# A minibinder for a Rhodobacterales peptide-binding protein

The binder covers a surface built mostly from β-strands on a peptide-binding protein from Rhodobacterales. Aromatic and aliphatic side chains fill the middle of this surface, and charged residues line its rim.

Target sequence, possibly one domain of the protein: MMRLAALCLALFLPAALAQGYPALHDVSGVSEDDILYIRDEPSTAGSVIGAFEHDQTGIEVIREEDGWGMVNSEEGVGWASLDFLERVAMPDDFPTDCFGTEPFWTVSRKQYSGSPETWLVFEPMDGEAEDFLAKSSDGELGAPRGMALYGKNASEFIVLLMRRESCSDGMSDRQFGISADIVIGNDARLRQVSGCCSLARTGRE

Starting binder, 82 residues: MLSEEELRRRFERFIEKVRRYIAENGAEPVLEEEEGNNVIFIFRTRDGSLIVAFYAAGSVKVLPAENESKELAEELERLLEE

The two are predicted to dock like this:
Amino acid sequence: MMRLAALCLALFLPAALAQGYPALHDVSGVSEDDILYIRDEPSTAGSVIGAFEHDQTGIEVIREEDGWGMVNSEEGVGWASLDFLERVAMPDDFPTDCFGTEPFWTVSRKQYSGSPETWLVFEPMDGEAEDFLAKSSDGELGAPRGMALYGKNASEFIVLLMRRESCSDGMSDRQFGISADIVIGNDARLRQVSGCCSLARTGRE
Amino acid sequence: MLSEEELRRRFERFIEKVRRYIAENGAEPVLEEEEGNNVIFIFRTRDGSLIVAFYAAGSVKVLPAENESKELAEELERLLEE
């Protein structure tokens, strides 16, 4: 039995090699009559401040500390044990939720029924949504790299620049793992807004 | 204020400078889009960093997609301005 070779291979494949944050996770290894606690510290000594259901999915882990994942809980952050969180694949339609609060805005990527085209839809609080035909998409974010998306319509261009970095929405104690800069412009004007992107589908979870 | 000819000259010089930078530094062009008096360059540096450089509304902006390229982007922005 060659158990020594298996041990050597385990030491050669650190978790950080293929894994970056933020990333989506599902609760795993928790029985149906139990829950996964969210704590105010990255240890079992932390006080419980929330919980995930045993079958909860689509949880954004923002970063890791000592085997604990930083997650949002209500209006702030907490920590859940990564022993009970399984990393899952990013959706094909990322980014799905980028937003800002000063001013309020959202941008999303949409594909309309019956069309192969992808659109970036910018929604200001106090105006009509602006659709931009996406020109290019990097597809997947490279783990150590950011992403730039470009789109245009008849009058303006949009650039969406996303970085893997800590990001606060300025209204809550929640944290996000992707910052966003948006530039919209034409010959006559430029405007720029900043905010965050959330991997969680609803942006509130 | 600047004349229309001077603004056009700055636009053309910006394009020349970005293309020269890409060629001389072994960068990989990803996107170049011109429309009216606007142009956007997206390119990847040799170490894999993504940079967005654009000229629009008489302004130059250079934005890095990664934090480790922030200093480079700031230096490029200064170099590309008149």
């Amino acid at each position: 039995m060659m158990r020594l070779a298996a041990l050597c291979l385990a030491l050669f494949l650190p978790a950080a090699l293929a894994q970056g944050y933020p990333a989506l996770h599902d609760v795993s290894g928790v029985s149906e009559d139990d829950i996964l606690y969210i704590r105010d510290e990255p240890s079992t000594a932390g006080s419980v401040i929330g919980a995930f259901e045993h079958d909860q999915t689509g949880i954004e882990v923002i970063r890791e500390e000592d085997g604990w994942g930083m997650v949002n809980s209500e209006e702030g952050v907490g920590w859940a044990s990564l022993d009970f969180l399984e990393r899952v694949a990013m959706p094909d339609d990322f980014p799905t939720d980028c937003f800002g609060t000063e001013p309020f805005w959202t941008v999303s990527r949409k594909q309309y029924s019956g069309s192969p085209e992808t659109w970036l839809v910018f929604e200001p609080m106090d105006g009509e949504a602006e659709d931009f035909l996406a020109k290019s998409s990097d597809g997947e974010l490279g783990a150590p790299r950011g992403m730039a998306l470009y789109g245009k319509n008849a009058s303006e261009f949009i650039v969406l620049l996303m970085r893997r970095e800590s990001c606060s929405d300025g209204m809550s104690d929640r944290q996000f793992g992707i910052s966003a800069d948006i530039v919209i412009g034409n010959d006559a004007r430029l405007r720029q807004v900043s905010g965050c992107c959330s991997l969680a589908r609803t942006g509130r979870e | 204020m600047l004349s229309e000819e001077e603004l056009r000259r700055r636009f053309e010089r910006f394009i020349e400078k970005v293309r020269r930078y890409i060629a001389e530094n072994g960068a990989e062009p990803v996107l170049e889009e011109e429309e009216g008096n606007n142009v956007i360059f997206i390119f990847r540096t040799r170490d894999g960093s993504l940079i967005v450089a654009f000229y629009a509304a008489g302004s130059v902006k250079v934005l890095p997609a990664e934090n480790e390229s922030k200093e480079l982007a700031e230096e490029l922005e200064r170099l590309l301005e008149e």

All structures here are computed, so every binding effect is a prediction rather than a measurement. Substitutions always refer to the binder. Each mutant is made from and compared with the current lead, initially the starting design.

## Strand 1 and the adjoining loop

Following L31I/A65P, the target is predicted to be bound about as well as by the current lead, which stays in place. In strand 1, L31 packs on target Y150, whereas the β-branched I31 lies against target S136 and S137. Loop position 65 only grazes the target with either side chain. Binder V30 and R44 gain packing and a salt bridge, respectively, with target D138, which may offset the lost Y150 contact.

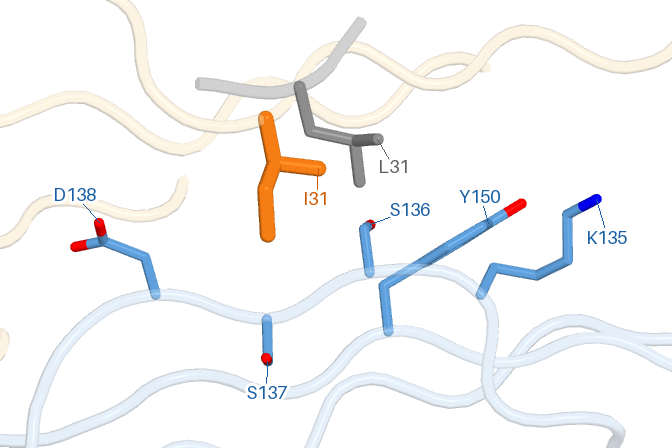
L31I near target S136, S137 and Y150, with the old side chain gray, the new one orange and target residues blue. Throughout, dashed lines are the polar contacts of just the one model drawn; a bond that most other predictions lack is treated as absent in the text.

With N37D, the modelled complex is less stable. Loop residue N37 makes a backbone hydrogen bond to target D187, and the mutant has no reliable pose. Aspartate could keep that backbone bond, so repulsion between neighboring carboxylates is a likelier cause. N37 stays.

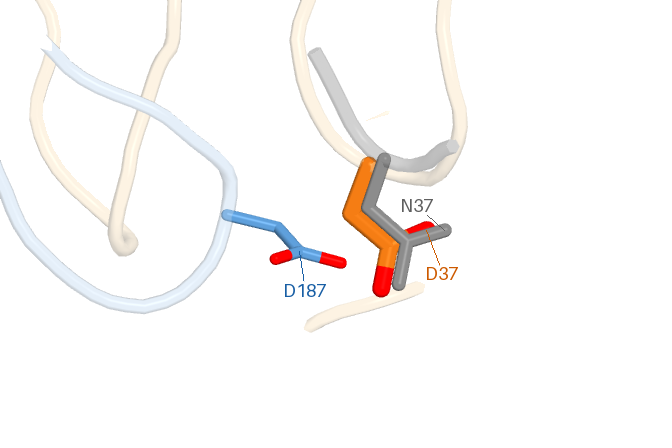
N37D beside target D187.

E33Q/G36A takes predicted binding down, and the pair is dropped. In strand 1, E33 packs on target K135 and Y150 and forms salt bridges with target K135 and K152, while loop residue G36 only brushes target D187. No dependable pose emerges. Losing the charge that pairs with the lysines is a plausible cause, but neither substitution is tested alone.

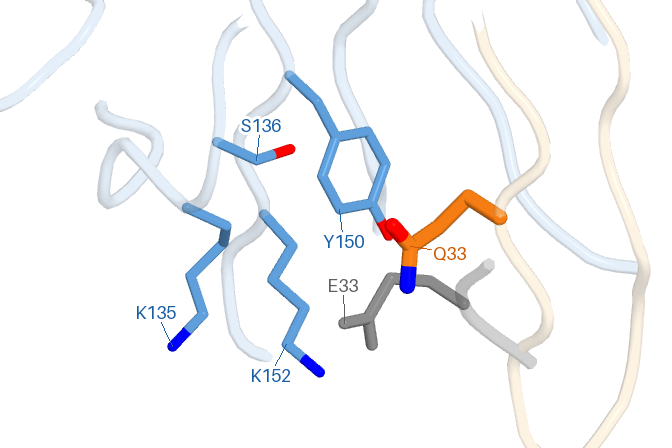
E33Q with target K135, S136, Y150 and K152.

Following L31P/E35Y/D47F, the target is expected to be bound less well, so the lead is unchanged. Proline removes the leucine from target Y150 and suits a strand poorly. The aromatics replace loop acids that lie loosely near target K152 (E35) and target R145 (D47). Any of these could matter, and the pose is too uncertain to tell.

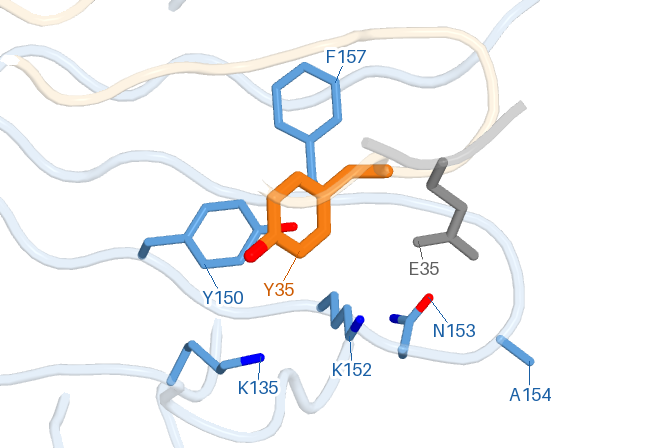
E35Y, laid onto the earlier design's pose, near target K135, Y150, K152 and F157.

If the binder acquires L31F/A57G, the complex is predicted to be less stable, and neither is kept. L31 rests on target Y150 and loop residue A57 on target R189; the mutant's placement is unresolved. Phenylalanine may crowd the tyrosine, or glycine may loosen the loop.

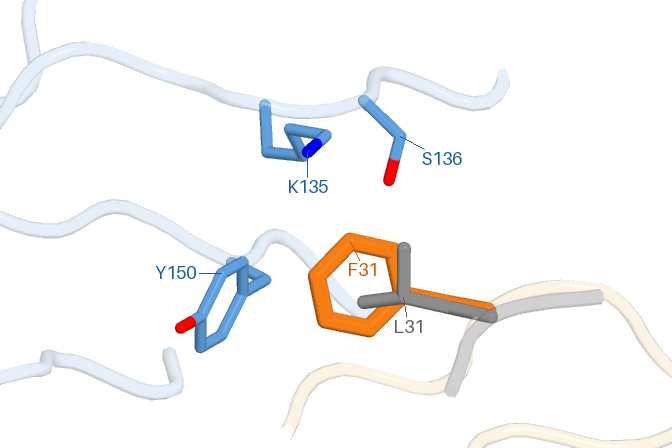
L31F, laid onto the earlier design's pose, with target K135, S136 and Y150.

## The charged rim

E35D/K61R/E66D brings predicted binding up, and this mutant becomes the current lead. All three substitutions preserve charge but alter reach. E35 only skims target K152, whereas the shorter D35 forms a salt bridge with it. In strand 4, K61 lightly touches target Q192, and R61 also brushes target L190. Loop residue D66 keeps the packing on target R145 but loses the hydrogen bond from E66 to the target G146 backbone. The new salt bridge may explain the gain, though its share is not isolated.

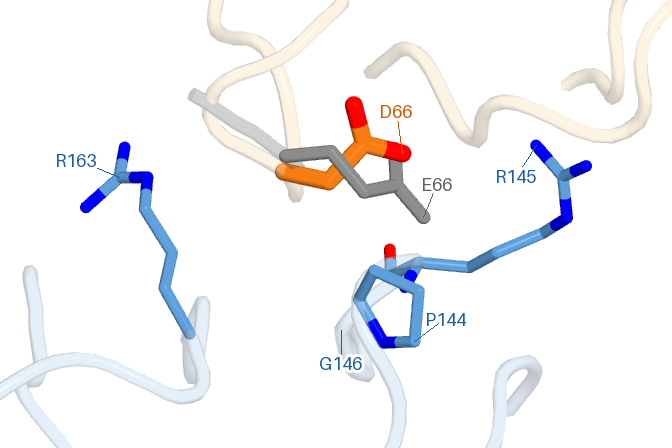
E66D near target R145, G146 and R163.

## Strand 3 and its surroundings

Following F54R/A56G, the target is predicted to be bound far worse, and the pair is discarded. In strand 3, F54 packs on target V183 and L190, and A56 on target F157 and L190. The mutant has no credible pose. Putting a charge on this nonpolar patch while removing the neighboring methyl group probably undermines the central packing.

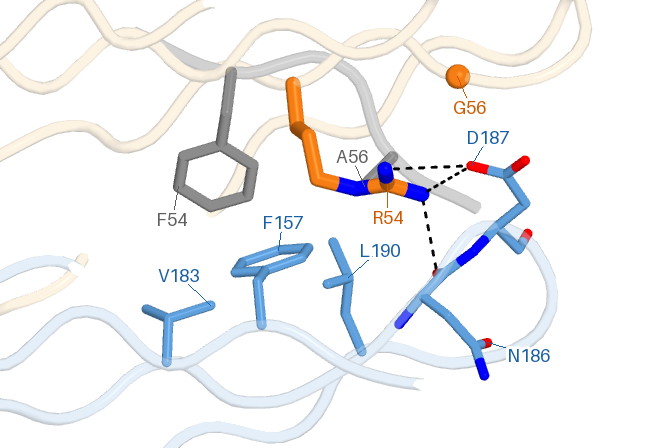
F54R/A56G facing target F157, V183 and L190.

With L31A/N38F/F54Q, the modelled complex is less stable, so the lead stands. A31 still meets target Y150, and in the loop F38 packs on target F157 and N186 as N38 does, also reaching target D187. Q54, however, barely contacts the patch that F54 covers. Binder I42 and V52 gain packing, but I40 leaves target Y150, and N37 and A57 lose backbone hydrogen bonds to target D187 and N186, respectively. Losing the ring at 54 may contribute, though the substitutions cannot be separated.

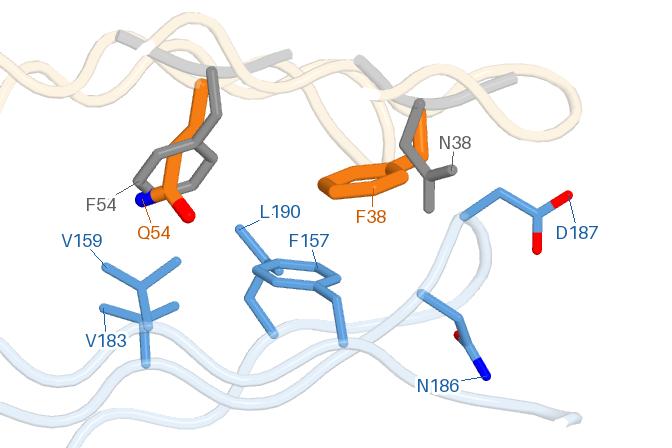
N38F/F54Q with target F157, V183, N186, D187 and L190.

L50K/A65L lowers predicted binding and is not carried forward. In strand 3, L50 only grazes target A148, while K50 forms a salt bridge with target D138. L65 turns the light touch of alanine into packing on target G146, M147 and L161, and binder V52 also gains target L161. These added contacts do not explain the decline.

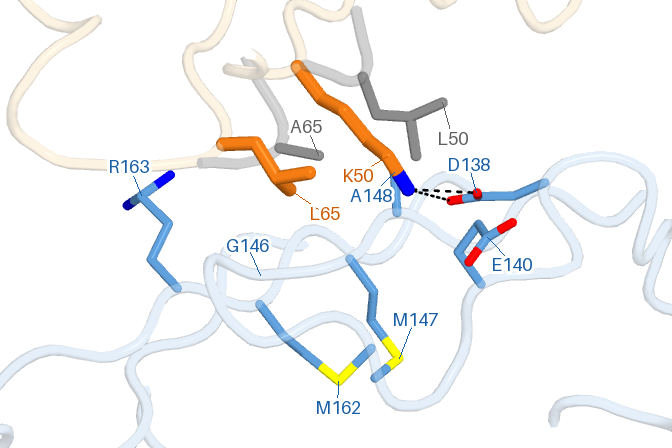
L50K/A65L near target D138, G146, M147 and A148.

Following F54I, the target is expected to be bound far worse, so F54 stays. The ring's packing on target V183 and L190 gives way to an uncertain pose. Because isoleucine is also nonpolar and is the only change, the site appears to need the size or flat shape of phenylalanine as well as its hydrophobicity.

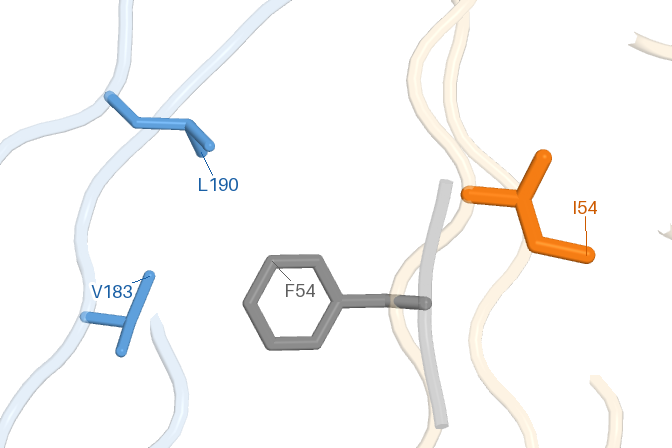
F54I, laid onto the earlier design's pose, with target V183 and L190.

If the binder acquires D47F, the predicted complex is much less stable, and D47 is retained. In the current lead, this loop residue makes a backbone hydrogen bond to target R145; the mutant cannot be placed reliably. Aspartate may shape the turn and complement the arginine's charge, which phenylalanine would do poorly. This could also contribute to the earlier decline of L31P/E35Y/D47F.

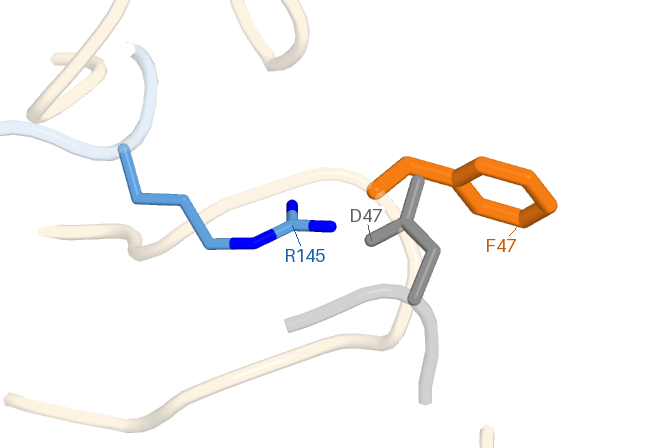
D47F, laid onto the earlier design's pose, beside target R145.

I40L/F54R sends predicted binding sharply down and is set aside. In strand 2, I40 packs on target Y150 and F157, while F54 covers target V183 and L190. Again no trustworthy pose results. Both mutants with R54 fare far worse, which suggests the arginine is at fault and leaves the effect of L40 unknown.

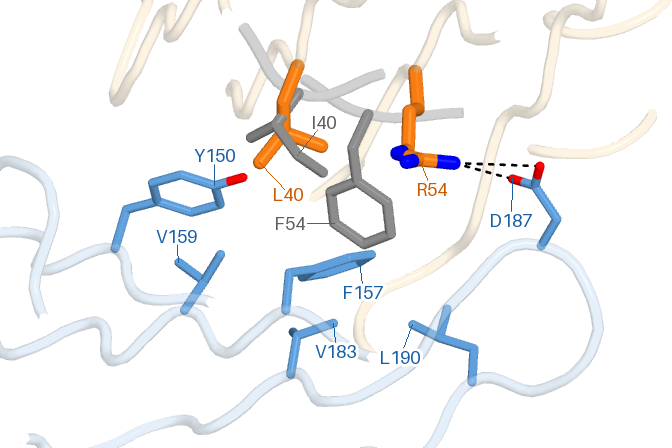
I40L/F54R facing target Y150, F157, V183 and L190.

## Around the main contact patch

Following V30L, the target is predicted to be bound better, and this mutant becomes the current lead. Neither side chain at this strand 1 position holds a steady target contact in this comparison, but binder V52 gains packing on target L161. The effect may be an indirect adjustment of the sheet. That contact also appears in less favorable mutants, so it is not a full explanation.

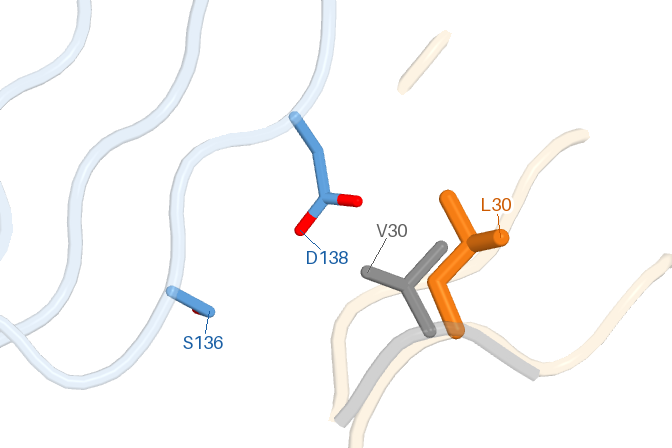
V30L near target S136 and D138.

With G36V/G58D, the modelled complex is more stable, and both join the current lead. Neither loop glycine has a steady target contact, and their replacements only brush target D187. Their neighbors change more: N37 gains packing on target D187, N38 trades its packing there for a backbone hydrogen bond, and A57 bonds to it backbone to backbone. Replacing glycines may steady these loops, although neither substitution can be credited alone. Unlike N37D, this mutant accommodates an acid near target D187, so exact placement seems to matter.

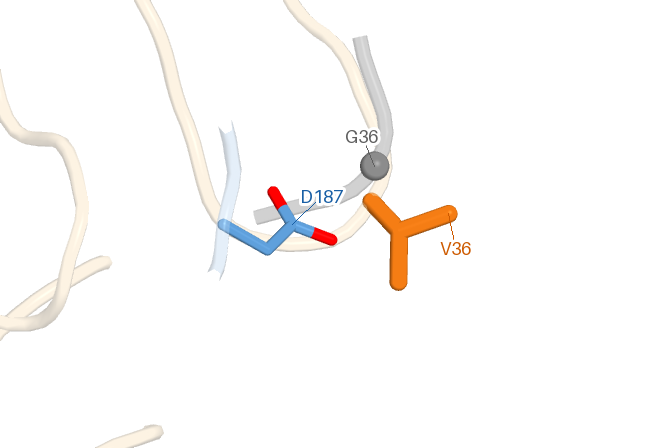
G36V beside target D187.

Y55G cuts predicted binding steeply and is not kept. Neither tyrosine nor glycine at this strand 3 position steadily touches the target, yet the binder adopts a different pose. Side chains alternate along a strand, so Y55 probably faces the binder's interior and supports the stretch that presents F54 and A56.

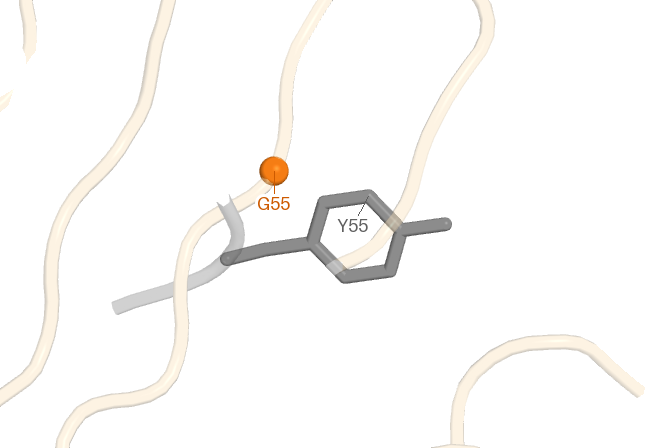
Y55G, with no target residue close enough to be drawn.

Following R61S, the target is expected to be bound less well, so R61 stays. In the current lead, arginine reaches from strand 4 to hydrogen-bond with target Q192. Serine keeps no steady contact, presumably because it is too short.

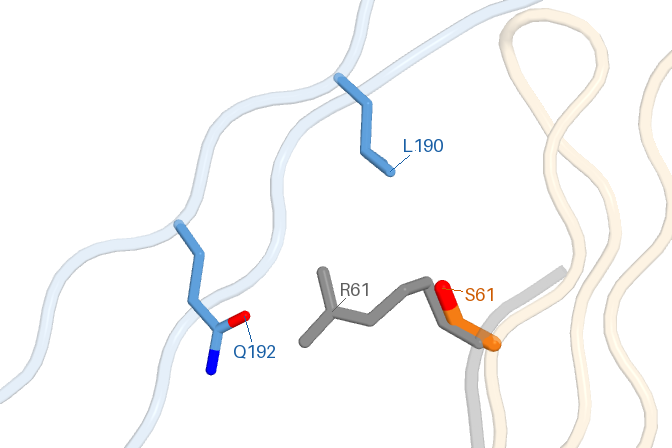
R61S with target L190 and Q192.

If the binder acquires G48R/A65S, the complex is predicted to be less stable, and the lead is unchanged. At the start of strand 3, G48 has no steady contact, while R48 skims target A143 and R145. Like alanine, S65 only grazes the target. Binder R44 gains a hydrogen bond to the target G142 backbone. Repulsion from target R145 or the loss of a flexible glycine could be responsible, but the contacts do not settle it.

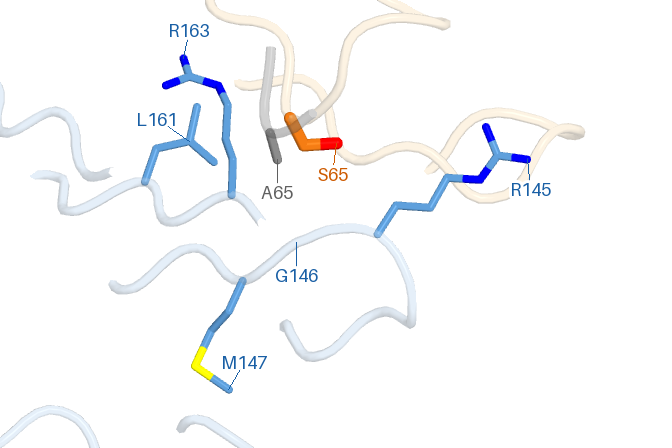
A65S near target R145, G146, L161 and R163.

## What the surface asks of a binder

The best design carries V30L/E35D/G36V/G58D/K61R/E66D. It is predicted to bind far better than the starting design, and its interface is modelled with confidence.

Final binder: MLSEEELRRRFERFIEKVRRYIAENGAEPLLEEEDVNNVIFIFRTRDGSLIVAFYAADSVRVLPADNESKELAEELERLLEE

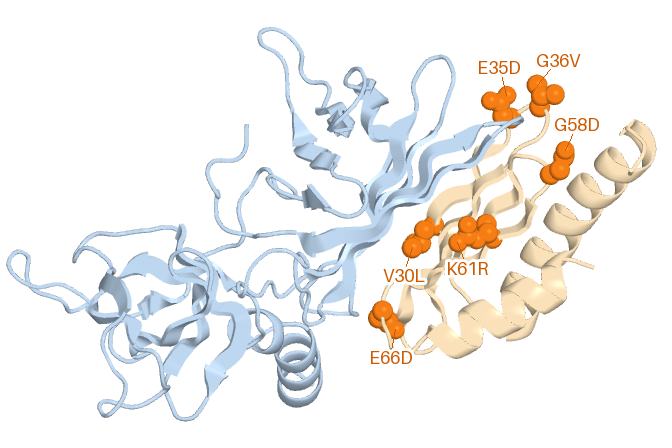
The final complex, with the target pale blue, the binder pale orange and side chains that differ from the start as orange spheres.

The predictions favor a nonpolar sheet face centered on F54, which packs on target F157, V183 and L190, with a small A56 beside it. Aliphatic side chains complete the face: binder L31 and I40 on target Y150, L50 on target M147, and V52 and L63 on target L161. Most of these supporting positions are not tested alone. L30 is favored over valine and rests on target D138 in the final model.

At the rim, the models favor acidic D35 and D66 opposite target K152 and R145, and a long R61 that reaches target Q192. Binder N37, N38 and A57 hold the target D187 loop largely through backbone hydrogen bonds, with V36 and D58 favored as a pair nearby. Binder P64 adds a backbone bond to target R163.

The predictions argue against isoleucine or polar residues at binder position 54, aspartate at 37, phenylalanine at 47, glycine at 55 and serine at 61. More tentatively, they favor keeping the charge of E33. Extra contacts alone are a poor guide on this surface, and residues that hardly touch the target can still strongly affect predicted binding.